Fitting a minibinder to the charged face of Deba_3162

The binding site on the bacterial UPF0102 protein Deba_3162 poses a problem of mixed chemistry. Its strands and loops present nonpolar side chains among arginines, a lysine and aspartates. A binder has to cover the nonpolar surface while leaving each nearby charge either a partner or access to water.

The target sequence is: MPRPRLGEEAEALARGRLEALGMRVVGANVRTTAGELDLIAWDGDVLVFVEVKGRSGAACGLPEEAVDARKRRRLAQAAQAYLAGAPGPPVCRFDVVAVDLAAGGARVRHLPDAFRPGD

The starting design, a helical minibinder of 94 residues, is: MREELRKFVEEKIAEAEKILEAGEDLYDPKTREKLRKIMREIIREAQKVAEEDPSLAEVAEALIFDADLAQKARTPEQLREGIEDLKEHRAALS

Every structure here is a prediction, and every outcome comes from a computed assessment of the interface, not a measurement.

At the start, the binder's third helix lays Phe65 and Leu69 against the target's strands. Its fourth helix offers Glu81 and Asp85 to the target's arginines, while its loop residues Tyr27 and Arg74 form hydrogen bonds with target Asp113. Each step alters the best design so far and is compared with it.

Step 1 makes the substitution L69W in the third helix, where the leucine rests against target Ala98 and Leu111. The variant ranks worse. It has no reliably predicted placement on the target, so its contacts cannot be read, but the indole ring may be too large for this space. Leucine stays.

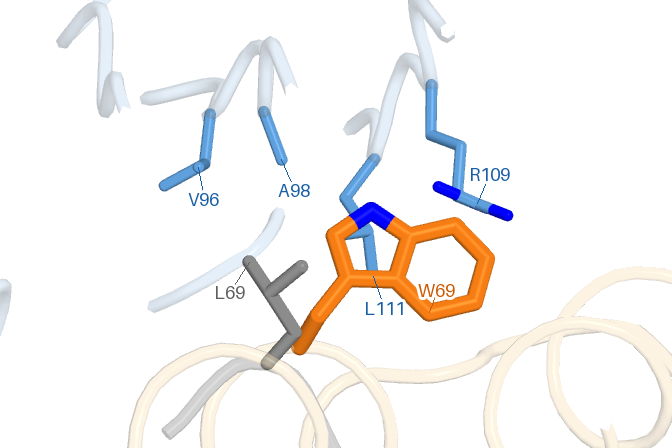
L69W is shown with the old side chain in gray, the new one in orange, and target Val96, Ala98, Arg109 and Leu111 in blue. In every panel, a dashed line is a polar contact in that particular model; the text follows the consensus of the predictions, so the two can differ.

Step 2 combines L69E, at the same leucine, with G82A, at a fourth-helix glycine that grazes target Arg109. This pair also ranks worse, and its docking is uncertain. A carboxylate would plausibly be costly to bury against nonpolar side chains, although the added methyl group could share the blame.

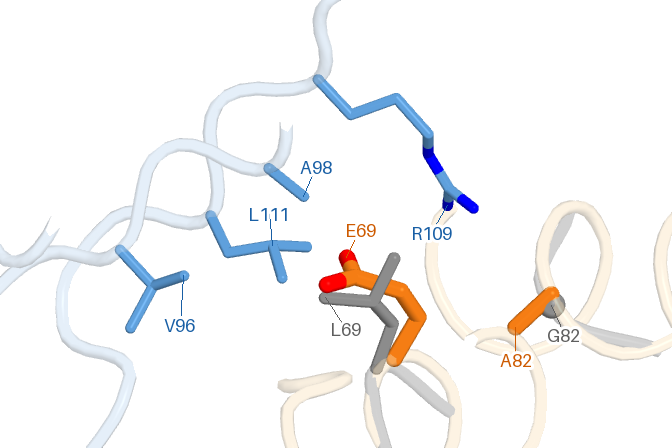
L69E and G82A are overlaid on the earlier design's pose, near target Val96, Ala98, Arg109 and Leu111.

Step 3 introduces Q78D in the fourth helix, where the glutamine lies against target Leu111. The design ranks better, and the substitution is carried forward. Binder Asp78 keeps the Leu111 contact and adds a backbone hydrogen bond with target Arg109. Elsewhere, binder Phe65 reaches target Lys53 and binder Glu88 pairs with target Arg107. A short acidic side chain probably suits this arginine-rich edge and may help the helix settle.

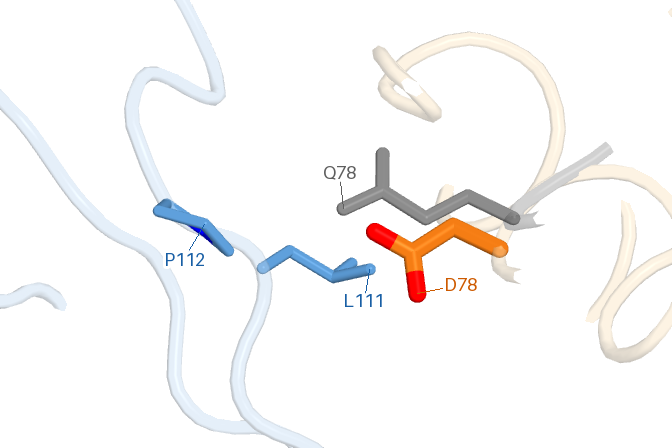
Q78D appears beside target Leu111 and Pro112.

Step 4 tests F65Q. The binder's phenylalanine spreads over Lys53, Gly54, Arg55 and Ala98 on the target's strands. With glutamine there, the design ranks far worse, and no dependable arrangement of the complex emerges. Glycine and alanine leave a shallow surface that a flat ring can cover, and a flexible polar amide is probably a poor replacement.

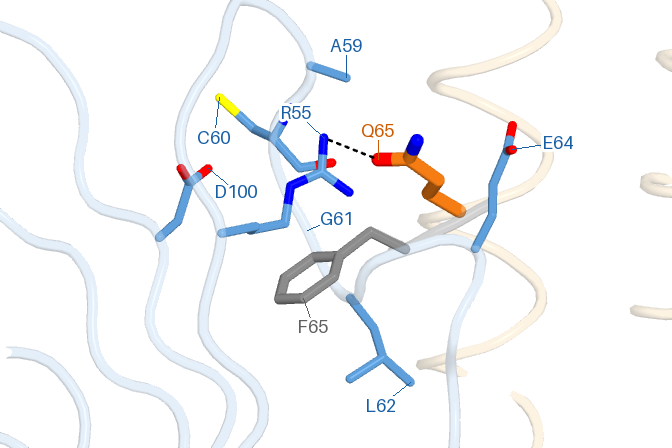
F65Q is drawn with target residues including Arg55, Cys60, Leu62 and Asp100.

Step 5 joins A62T in the third helix to E81Y in the fourth. The alanine only brushes target Arg55, while the glutamate forms a salt bridge with target Arg109. The result ranks far worse, with the binder's position left unresolved. Tyrosine removes a complementary charge, and the branched threonine tends to destabilize helices, so either could be responsible.

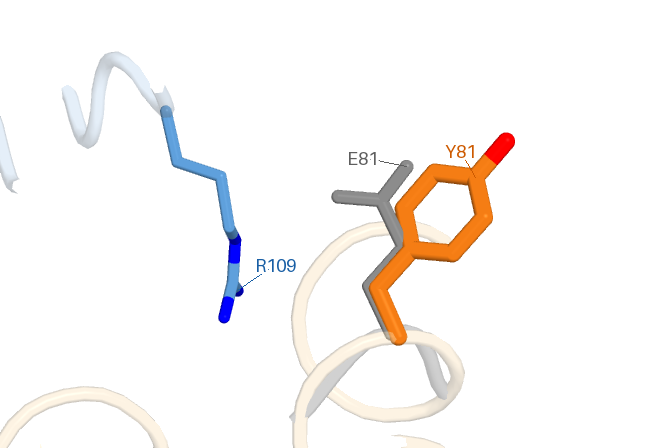
E81Y is superimposed on the earlier design's pose next to target Arg109.

Step 6 makes E58W in the third helix, where the glutamate sits against Gly57 in a target loop. Tryptophan ranks worse and is dropped. Despite its size, it finds no lasting contact with the target, so the change seems to trade a modest contact for nonpolar surface left in water.

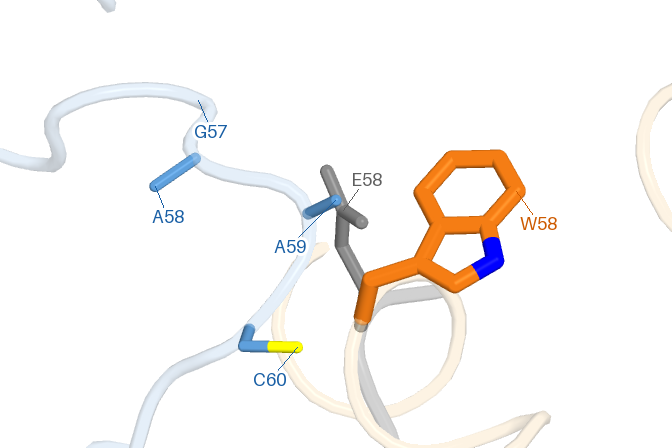
E58W is shown by target Gly57, Ala58, Ala59 and Cys60.

Step 7 pairs Y27F with R44K. The binder's loop tyrosine hydrogen bonds to target Asp113, and the second-helix arginine has no consistent target partner. Together the substitutions rank worse. Binder Phe27 only skims target Asp113 and Arg116, and binder Lys44 hardly reaches target Glu65. Loss of the hydroxyl and its hydrogen bond is the likelier cause, though it is not tested alone.

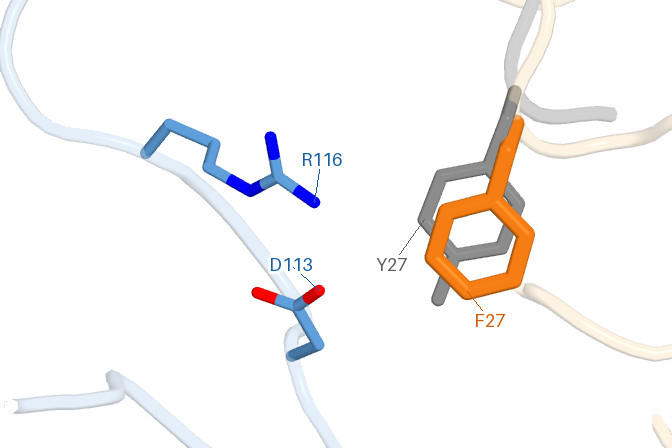
Y27F appears with target Asp113 and Arg116.

Step 8 brings in K72Y on the third helix. At this stage the lysine forms a salt bridge with target Asp68 and leans on target Val96 and Ala114. The variant ranks better and becomes the best design so far. The tyrosine nestles against target Val67, Arg72, Ala114 and Phe115, with hydrogen bonds to Arg72 and the backbone of Val67. A ring with a polar tip appears to serve this partly nonpolar pocket better than a charged chain does.

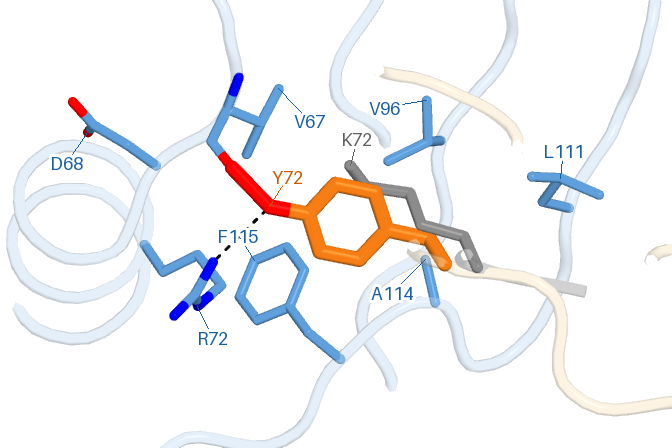
K72Y is drawn among target residues including Val67, Arg72, Val96, Ala114 and Phe115.

Step 9 applies E58L and A62Y, one turn apart on the third helix. Both original residues lightly touch target Arg55, and the glutamate also grazes target Gly57. The design ranks far worse. Binder Leu58 scarcely meets the target, while binder Tyr62 lies against target Arg55 and Gly57 and makes a backbone hydrogen bond with the arginine. However, binder Tyr27 loses its bond to target Asp113, and binder Phe65 loses touch with target Asp100. The local gains may come at the expense of the wider fit.

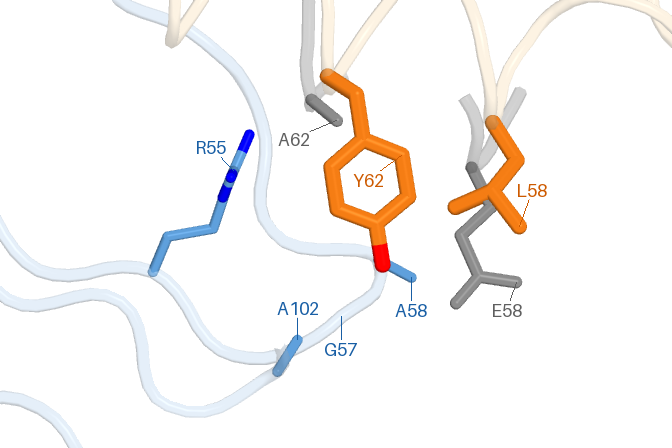
A62Y and E58L are shown near target Arg55, Gly57, Ala58 and Ala102.

Step 10 tries H89N in the fourth helix, where the histidine is in marginal contact with target Arg55, Asp100 and Arg107. The ranking is about the same, so histidine is retained. The asparagine makes no persistent contact, which suggests that this position contributes little at this stage.

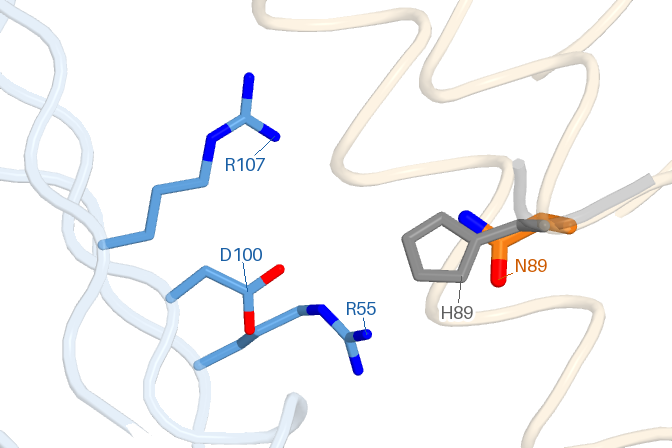
H89N appears alongside target Arg55, Asp100 and Arg107.

Step 11 makes L69D, replacing a leucine that now touches target Ala98, Arg109 and Leu111. Aspartate ranks far worse, and the binder can no longer be placed with confidence. As with glutamate earlier, the likely difficulty is stripping water from a charge over a nonpolar patch, even with an arginine nearby.

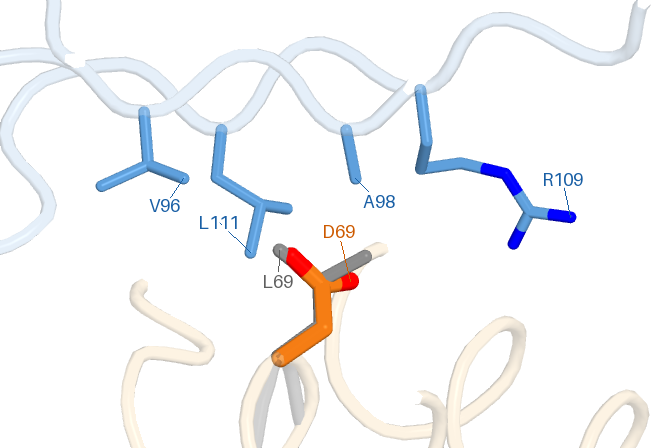
L69D is laid onto the earlier design's pose, with target Val96, Ala98, Arg109 and Leu111.

Step 12 combines K7R and D85E. The first-helix lysine has no regular target contact, whereas the fourth-helix aspartate forms salt bridges with target Arg107 and Arg109. This design ranks better, and both substitutions are kept. Binder Glu85 lies along both arginines and keeps the salt bridge to target Arg107, while binder Arg7 stays out of the interface. Extra packing from the longer acid is a reasonable explanation, but the two changes are not separated.

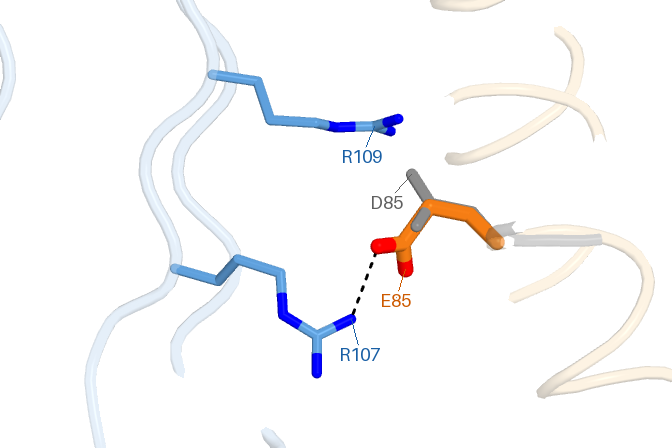
D85E is shown with target Arg107 and Arg109.

Step 13 couples A50N with A62Y. Binder Ala50, in the second helix, has no stable target contact, and binder Ala62 just reaches target Arg55. The pair ranks worse. The asparagine grazes target Leu62 and the tyrosine rests on target Arg55, but binder Glu85 no longer packs against target Arg107. Every variant that enlarges binder Ala62 has lost ground, hinting that a small residue fits best, although each carries a second substitution.

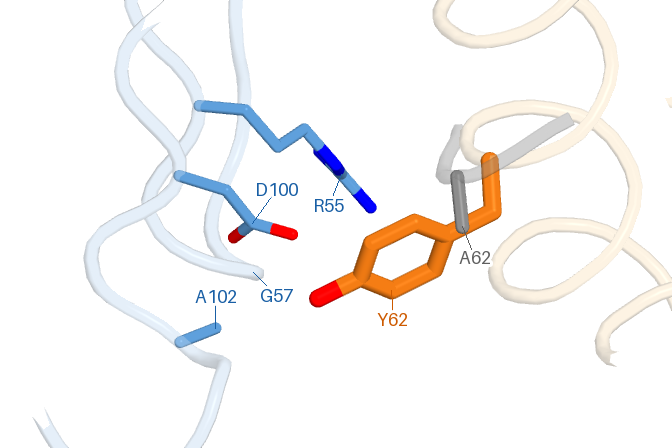
A62Y is drawn near target Arg55, Gly57, Asp100 and Ala102.

Step 14 makes I64M and L69A in the third helix. The isoleucine contacts target Glu65, and the leucine still covers target Ala98, Arg109 and Leu111. The combination ranks better and is carried forward. Binder Met64 settles on target Pro63, while binder Ala69 only brushes the leucine's former partners. Binder Phe65 gains contact with target Val99, binder Asp68 meets target Ala66, and binder Tyr72 recovers its hydrogen bond to the backbone of target Val67. The smaller alanine may let the helix sit closer, or the flexible methionine may fit the target loop better.

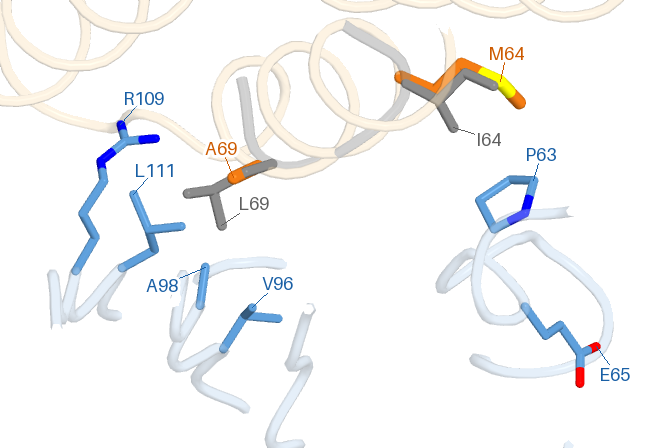
L69A and I64M appear with target Pro63, Glu65, Val96, Ala98, Arg109 and Leu111.

Step 15 tests D68L with E88H. Binder Asp68 forms a salt bridge with target Lys53 and touches target Ala66, while binder Glu88 pairs with target Arg107. The variant ranks worse. Leucine still touches both of the aspartate's partners but cannot balance the lysine's charge, and histidine finds no steady partner. The salt bridge from binder Glu61 to target Arg55 also disappears, so lost charge pairing is the probable cost.

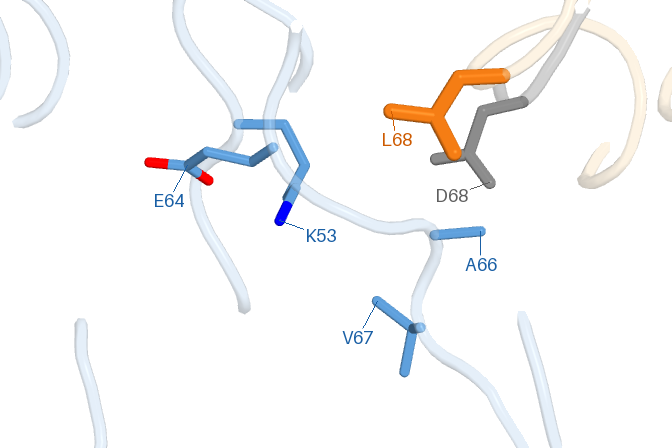
D68L is shown beside target Lys53, Glu64, Ala66 and Val67.

Step 16 applies A69L and A73E. Binder Ala69 is in light contact with target Ala98, Arg109 and Leu111, and binder Ala73, in the loop after the third helix, has no sustained contact. The design ranks about level, and neither change is adopted. Leucine presses on target Lys53 and Ala98, and glutamate forms a salt bridge with target Arg109. Leucine thus still seems tolerable, but the contacts do not explain why these additions bring no gain.

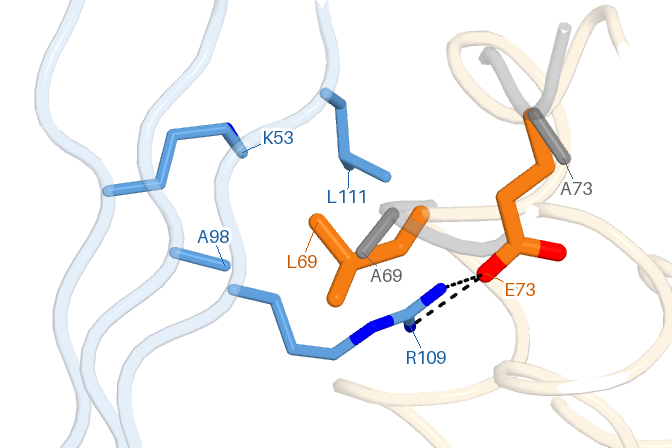
A69L and A73E are drawn with target Lys53, Ala98, Arg109 and Leu111.

Step 17 pairs A73E with M39R in the second helix. Neither original residue holds a contact with the target. Again the ranking is essentially unchanged, and the best design so far stands. Binder Arg39 forms salt bridges with target Glu65 and Asp68, and binder Glu73 with target Arg109. The binder also shifts, so that target Arg55 pairs with binder Glu58 in place of Glu61. The new pairs may simply offset the cost of rearranging and shedding water.

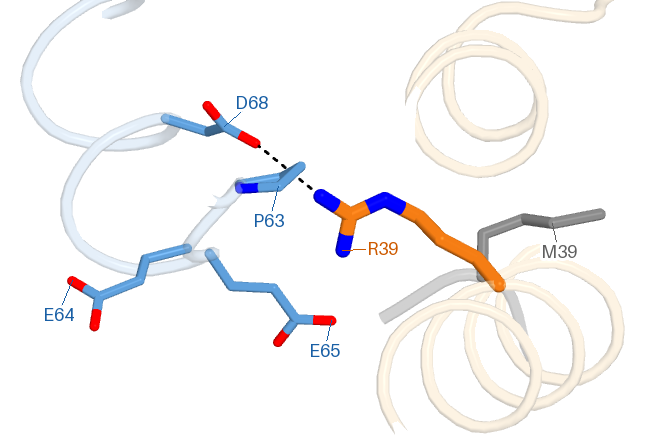
M39R appears near target Pro63, Glu64, Glu65 and Asp68.

Step 18 combines R32P and F65H. The second-helix arginine grazes target Ala114, and the phenylalanine now spans target Lys53, Gly54, Arg55, Ala98, Val99 and Asp100. This variant ranks far worse and yields no trustworthy binding geometry. Histidine is smaller and more polar than phenylalanine, so the result echoes F65Q, although proline could also disrupt the second helix.

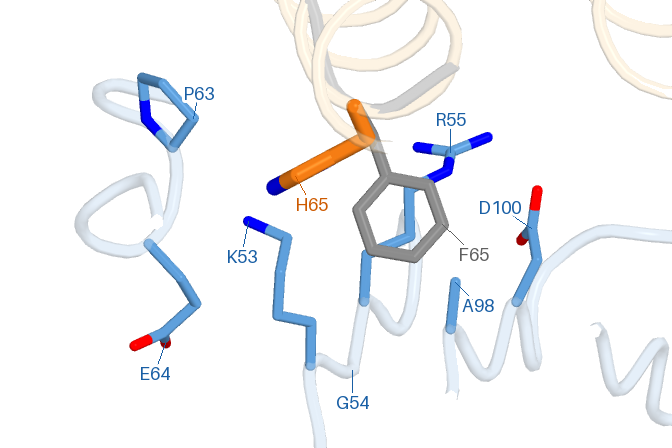
F65H is overlaid on the earlier design's pose, among target residues including Lys53, Gly54, Arg55, Ala98 and Asp100.

The best design overall comes from step 14 and carries K7R, I64M, L69A, K72Y, Q78D and D85E. It ranks far better than the starting design, and its interface is predicted with confidence.

Its sequence is: MREELRRFVEEKIAEAEKILEAGEDLYDPKTREKLRKIMREIIREAQKVAEEDPSLAEVAEALMFDADAAQYARTPEDLREGIEELKEHRAALS

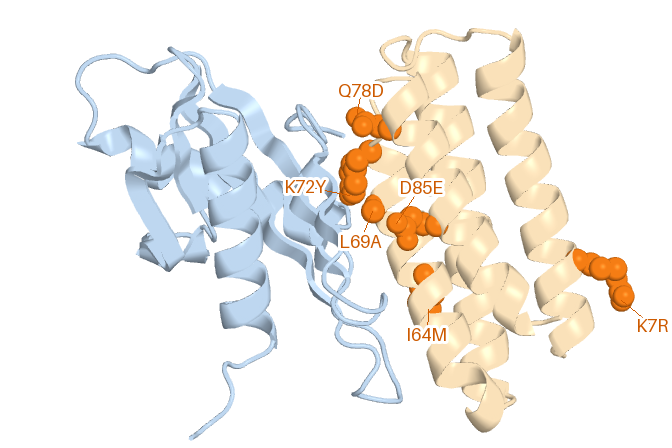
The whole final complex shows the target in pale blue and the binder in pale orange, with side chains that differ from the start as orange spheres.

Against this target, the predictions favor a helix bearing two aromatic anchors. Binder Phe65 covers the strands around target Gly54 and Ala98, and binder Tyr72 packs by target Val96, Ala114 and Phe115 while hydrogen bonding to the backbone of target Val67. Between them, binder position 69 suits a nonpolar residue of small or moderate size, with alanine doing best in the company of Met64.

Around this core, the predictions favor acids facing the target's basic residues: binder Glu61, Asp68 and Glu81 pair with target Arg55, Lys53 and Arg109 respectively, and binder Glu85 and Glu88 share target Arg107. They also favor aspartate at binder position 78 and, less certainly, a tyrosine at 27 to bond with target Asp113. They argue against polar replacements for binder Phe65, an acid or tryptophan at 69, tryptophan at 58, removing the acids at 68 and 88 together, and probably added bulk at 62. Extra salt bridges at the rim bring no clear predicted benefit.